# Designing a minibinder for the head-tail joining protein

The target is the head-tail joining protein, or possibly one domain of it.

Target sequence: MNAGAFTHRLVFLKAVKTQSASGAVKEELVESFRSRAYLRTLRPTYDKDGLQAREVVDTSAVVFVVRADKRLSASGWLRFNGALYRIVLLQPMLDRTVQVTARFVDE

Starting binder: MTVEEAMERLKYGPLNMADHMEAEDTIAENENPDIEKLEEAVELLEEKLEELEKLIEENKDKGEEYLEFRRDFARIIKFNIKEFKERIEKLKNQ

Here is the predicted structure of the unmutated complex.
């Protein structure tokens, strides 16, 4: 796994509901679209007390910059290096780009 | 998008982050790169990086959100320049 690479091809997922033969409703994640993305390294931020721990402690979060796409959803998921992440924030930026914040999901 | 379209965008297109990302990604994902095209892409990106760095300097009063955005744009250009240069060296050493 090349976890240190700056660029990645992300697979964005959406939930779809299916019904089993027994009538139970299941939720499955299916691919919505793919996009190349640029990993934004969360740099330590030193405040006046020299604390940086909050950003370092949240090692389960990743931040990407992607091109804007109408299929992006704040309630969606993405797959990064084989691992599943839940999108927690979409922040539109200038020049038709979006910052995507996602948190690792243990599956 | 074709590599030819991407090169035209880098040469003639506006300094727009999404447009640049699409062109750079197209060139990066080309599995059969031409060394001359990669060298031209590096030259175009270096020119655009200079333009962007001037823009950042001239607009220091636009606030930190604007500046961080433009610096992110510059960081992506720098990364792709480095990647393309490394790829050129690999192709020359085949």

All structures and binding changes described here are computed predictions, not laboratory measurements.

## Step 1: M17Y, Y66W and F69L

The predicted effect of M17Y, Y66W and F69L is strongly negative. In the starting binder, M17 in helix 2 lies against target D95 and T97, while Y66 and F69 in helix 4 cover target L94, with F69 also reaching M93 and D95. The variant has no reliable placement, so the loss cannot be traced to one edit.

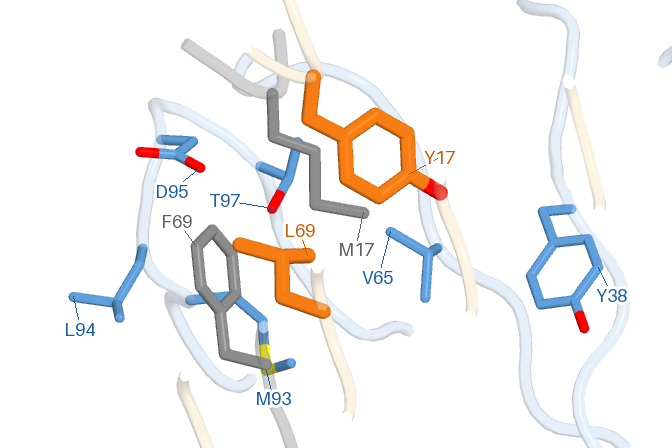
F69L and M17Y near target M93, L94, D95 and T97, with old side chains gray, new ones orange and target residues blue. Only one of the repeated predictions is pictured each time, with dashes for its possible hydrogen bonds; some don't hold up in repeat predictions, and the text doesn't count them.

## Step 2: D72S

With D72S, predicted affinity falls. Binder D72 in helix 4 forms a salt bridge with target R40, whereas the short, neutral serine only grazes target V65. Losing the charge pair is a likely cause, and the starting design remains the running best.

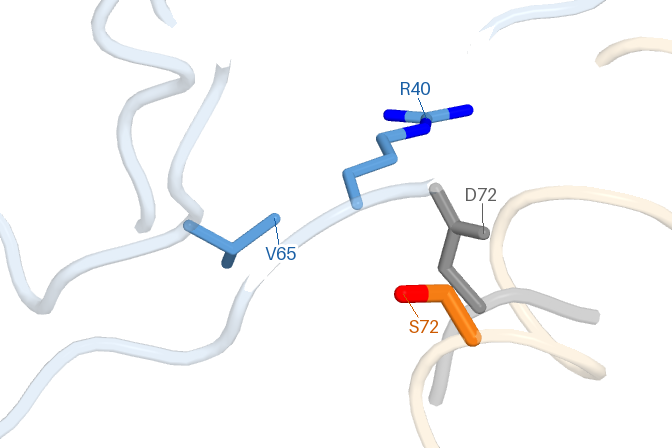
D72S with target R40 and V65.

## Step 3: A18Y and E24P

A18Y and E24P send predicted affinity sharply down, leaving no dependable pose. Binder A18 sits against target R67 and R96 and shares a backbone hydrogen bond with target D95, while binder E24 hardly meets the target. Tyrosine may crowd that close approach, or proline may disrupt helix 2.

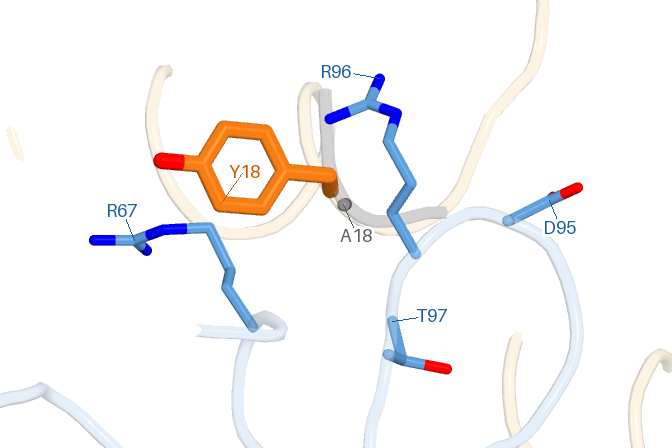
A18Y laid onto the earlier design's pose, beside target R67, D95, R96 and T97.

## Step 4: R70M

R70M has a negative predicted effect. Binder R70 in helix 4 pairs with target D95, and the uncharged methionine finds no lasting partner. The lost salt bridge may be the cost in this background, though contacts also shift elsewhere.

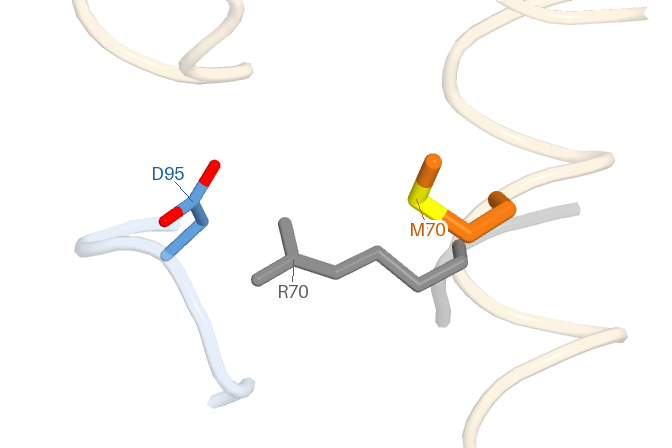
R70M with target D95.

## Step 5: M7L and F79L

Predicted affinity rises with M7L and F79L, and both enter the running best. Binder position 7, in helix 1, has no regular target contact either way. In helix 4, L79 keeps the phenylalanine's contacts with target F6 and T7 and adds M1 and A3. Binder R75 also gains a hydrogen bond to the target L39 backbone. Leucine may let the helix settle more closely, although neither edit is tested alone.

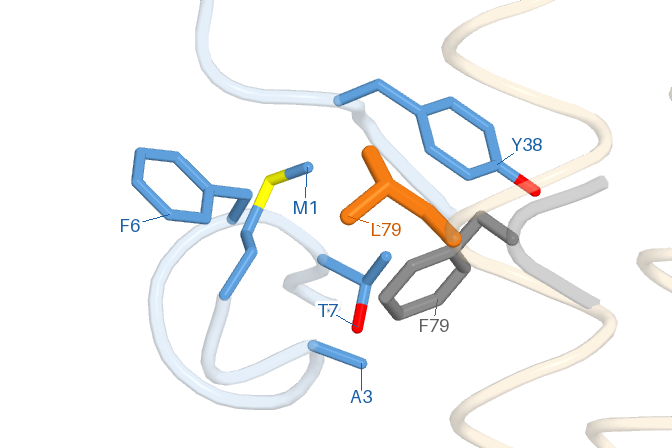
F79L among target M1, A3, F6, T7 and Y38.

## Step 6: L79V and K82V

L79V and K82V leave predicted affinity about level and are not kept. Binder V79 still meets target A3, F6 and T7, and V82 still meets A3. Both lose target M1, including the lysine's hydrogen bond to its backbone, so those contacts appear dispensable here.

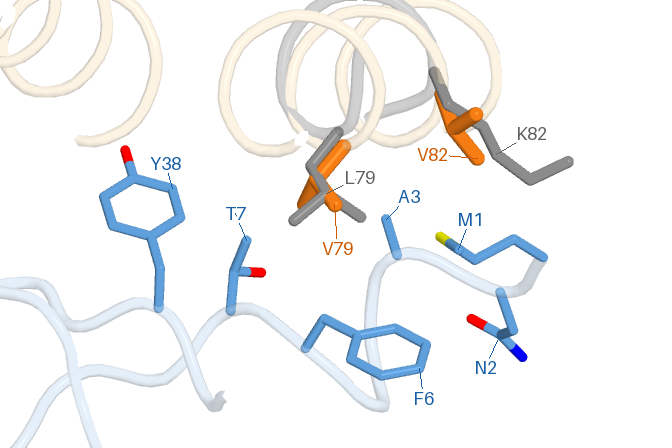
L79V and K82V near target M1, N2, A3, F6 and T7.

## Step 7: A18K and E29D

For A18K with E29D, the predicted effect is heavily negative, and the binder cannot be placed reliably. Lysine would put bulk and positive charge beside target R96, where binder A18 fits. Aspartate could fall short of target R9, the salt-bridge partner of binder E29 in helix 2. Either could contribute.

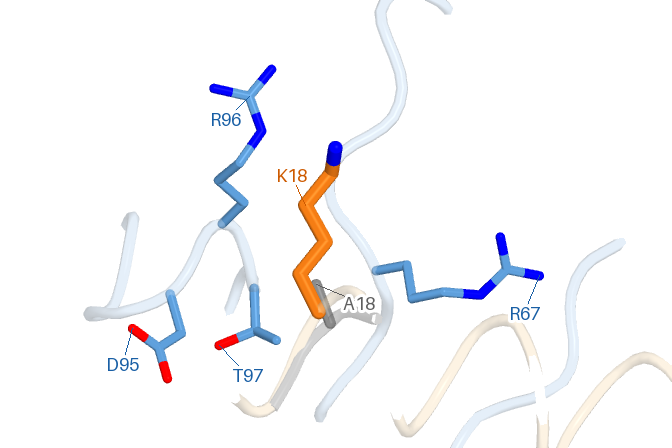
A18K laid onto the earlier design's pose, beside target R67, D95, R96 and T97.

## Step 8: N16K and D72H

Predicted affinity falls steeply with N16K and D72H. In the running best, the binder's loop residue N16 rests on target D95, and D72 only brushes target V65. No trustworthy pose emerges, but both edits make the binder less negative near target arginines, R96 and R40, which may be unfavorable.

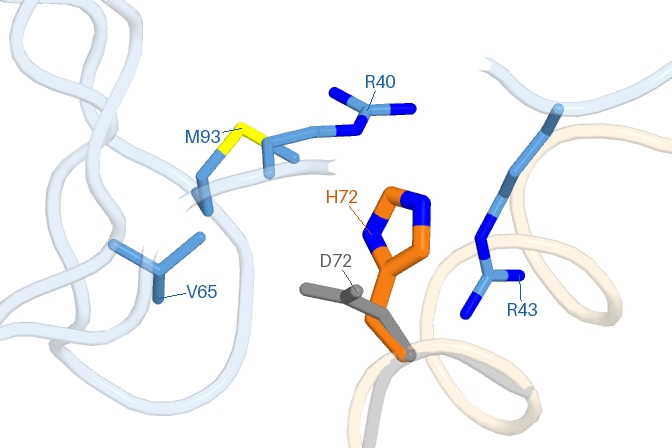
D72H laid onto the earlier design's pose, near target R40, R43, V65 and M93.

## Step 9: N16H, M17G and N80L

Together, N16H, M17G and N80L have a large negative predicted effect, with no settled pose. Glycine removes the binder side chain lying on target D95 and T97, and histidine enlarges its neighbor. Leucine cannot make the hydrogen bonds that binder N80 in helix 4 forms with target R36 and Y38. Their separate costs are unknown.

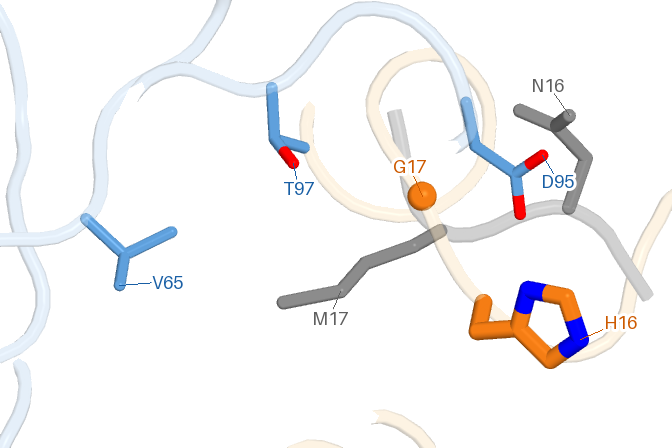
M17G and N16H near target V65, D95 and T97.

## Step 10: N16D

N16D makes little difference to predicted affinity and is set aside. Binder D16 gains a salt bridge with target R96 but stays against the like-charged target D95. Attraction and repulsion may roughly cancel.

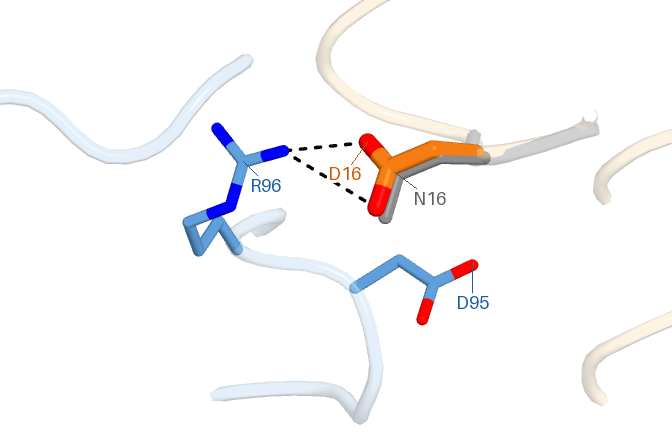
N16D with target D95 and R96.

## Step 11: E22Y and E86R

Predicted affinity falls when E22Y and E86R are combined. In helix 2, binder Y22 contacts target R67 as the glutamate does, and position 86 in helix 4 stays marginal. Binder L79 loses target A3. Removing two acids opposite an arginine-rich surface may matter, but the contacts offer no clear explanation.

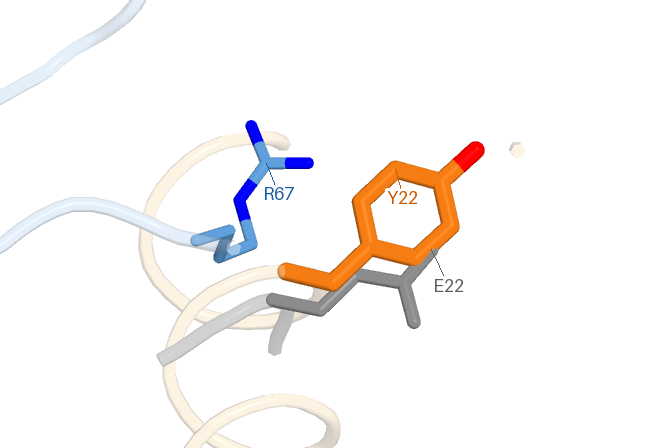
E22Y with target R67.

## Step 12: M21F

M21F alone has a strongly negative predicted effect. Binder M21 in helix 2 nestles among target Y38, V66, R67 and T97. Phenylalanine keeps these and adds V65, yet binder I76 loses target V65 and L79 loses target A3 and T7. The rigid ring may prop helix 4 away where flexible methionine fits.

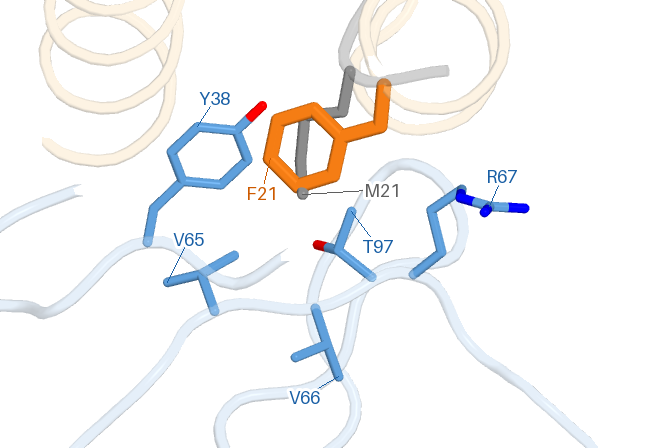
M21F among target Y38, V65, V66, R67 and T97.

## Step 13: K82E

K82E has a positive predicted effect and joins the running best. The binder's hydrogen bond moves from the backbone of target M1 to that of A3, while contact with M1 persists. Binder E68 also gains a salt bridge with target R43. Glutamate may suit the exposed backbone NH groups at the start of the target chain, as well as the positive surface overall.

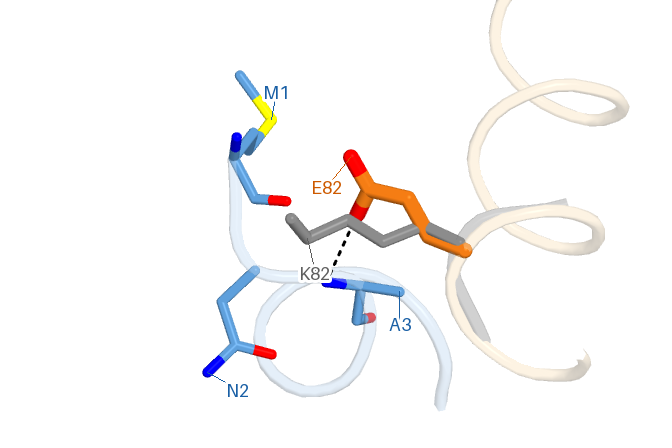
K82E with target M1, N2 and A3.

## Step 14: R75H

Predicted affinity drops sharply with R75H. Binder R75 hydrogen bonds to the target L39 backbone despite lying near the positive target R40, while the shorter histidine holds no lasting contact. The binder's N16 and R70 also lose their bonds to target R96 and D95. Arginine's reach seems to outweigh the nearby repulsion.

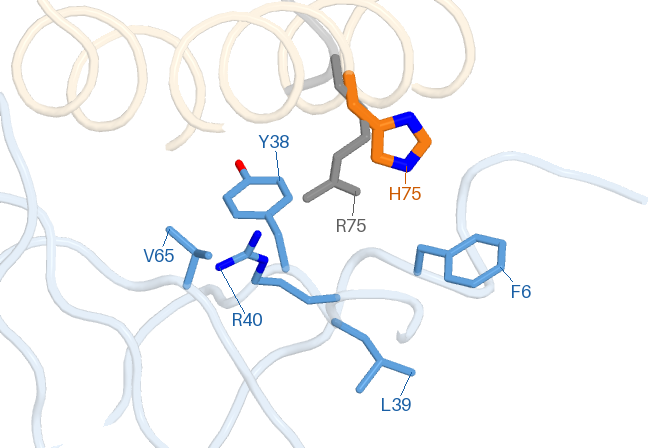
R75H near target F6, Y38, L39, R40 and V65.

## Step 15: E22V, A28F and E68D

The predicted effect of E22V, A28F and E68D is strongly negative. Binder V22 stays on target R67, but F28 in helix 2 only skims target R36, where alanine sits snugly. In helix 4, the shorter D68 loses the salt bridge to target R43. Binder D25 also loses its bonds to target Y38 and R67, suggesting a disturbed polar network, though no single edit can be blamed.

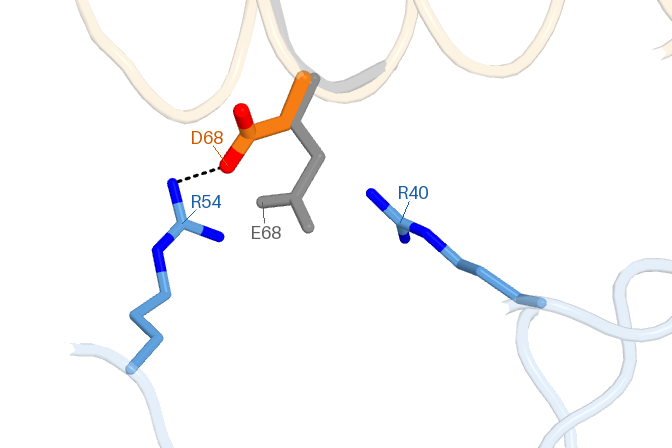
E68D, with the old binder laid onto the new pose, near target R40 and R54.

## Step 16: R70M and D72E

R70M with D72E raises predicted affinity, giving a new running best. Binder M70 again gives up the salt bridge to target D95. E72 trades the aspartate's salt bridge with target R40 for broader contact with R40, V65 and M93, and binder F69 regains target M93. Since R70M alone is unfavorable in step 4, the longer glutamate is the likelier source of the gain, though the backgrounds differ.

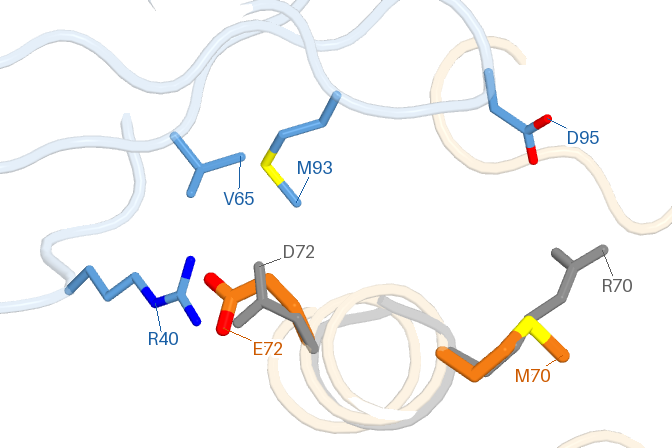
D72E and R70M with target R40, V65, M93 and D95.

## Step 17: N16D, A18G and M70K

Predicted affinity rises with N16D, A18G and M70K, and all are kept. Binder D16 forms a salt bridge with target R96, still beside target D95. G18 gives up contact with R96 but retains the backbone hydrogen bond to D95, and K70 has no regular partner. Binder M21 picks up target V65, so glycine may allow a closer fit. N16D alone is neutral in step 10, but the share of each edit here is unresolved.

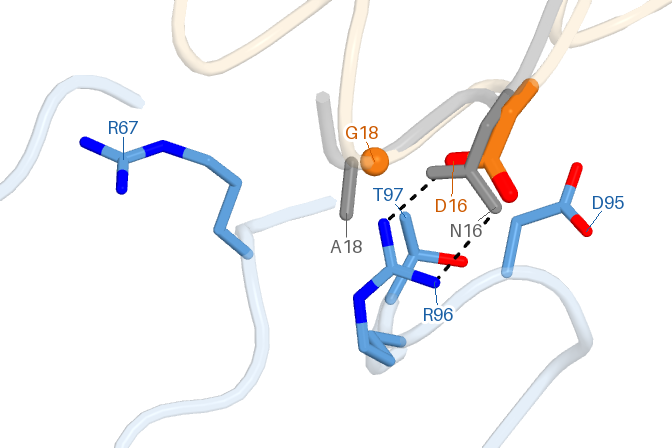
A18G and N16D near target R67, D95, R96 and T97.

## The final design

The best design overall carries M7L, N16D, A18G, R70K, D72E, F79L and K82E. Its predicted affinity is far above that of the starting binder, and its modelled interface is well defined.

Final binder: MTVEEALERLKYGPLDMGDHMEAEDTIAENENPDIEKLEEAVELLEEKLEELEKLIEENKDKGEEYLEFKREFARIIKLNIEEFKERIEKLKNQ

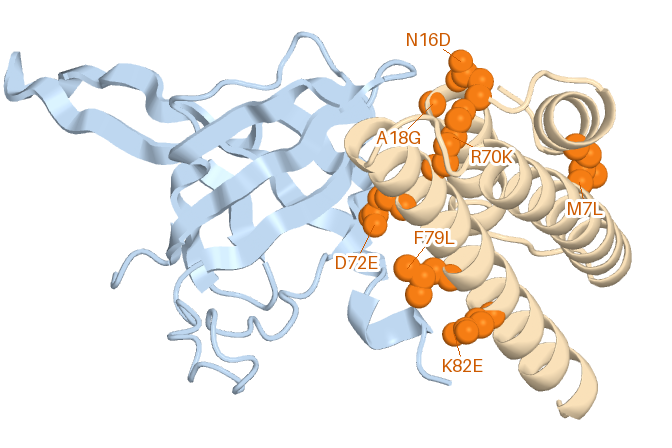
The final complex, with the target pale blue, the binder pale orange and side chains that differ from the start as orange spheres.

## What this target wants

The predictions favor a binder that uses helices 2 and 4 to surround a nonpolar core with acidic side chains. In the core, flexible M21 lies against target Y38, V65, V66 and R67, supported by binder I76. Binder M17 covers target D95 and T97, and F69 covers target M93 to D95. Position 79 does well with leucine or valine against target A3 and F6, and a small residue at 18 accompanies the backbone bond to target D95.

Around this core, binder D16 and D19 pair with target R96, D25 with R36 and R67, E29 with R9, E83 with R36, and E68 and E72 with R40. Glutamate is also favored at binder position 82, by the target's N-terminus. Binder R75 and N80 supply hydrogen bonds to the target L39 backbone and to R36 and Y38, respectively.

The clearest things to avoid, according to the predictions, are phenylalanine at 21, histidine at 75 and serine at 72. Bulky residues at 18 or 28, replacements for M17 and shorter acids at 29 or 68 also look risky, but that evidence comes only from combined edits.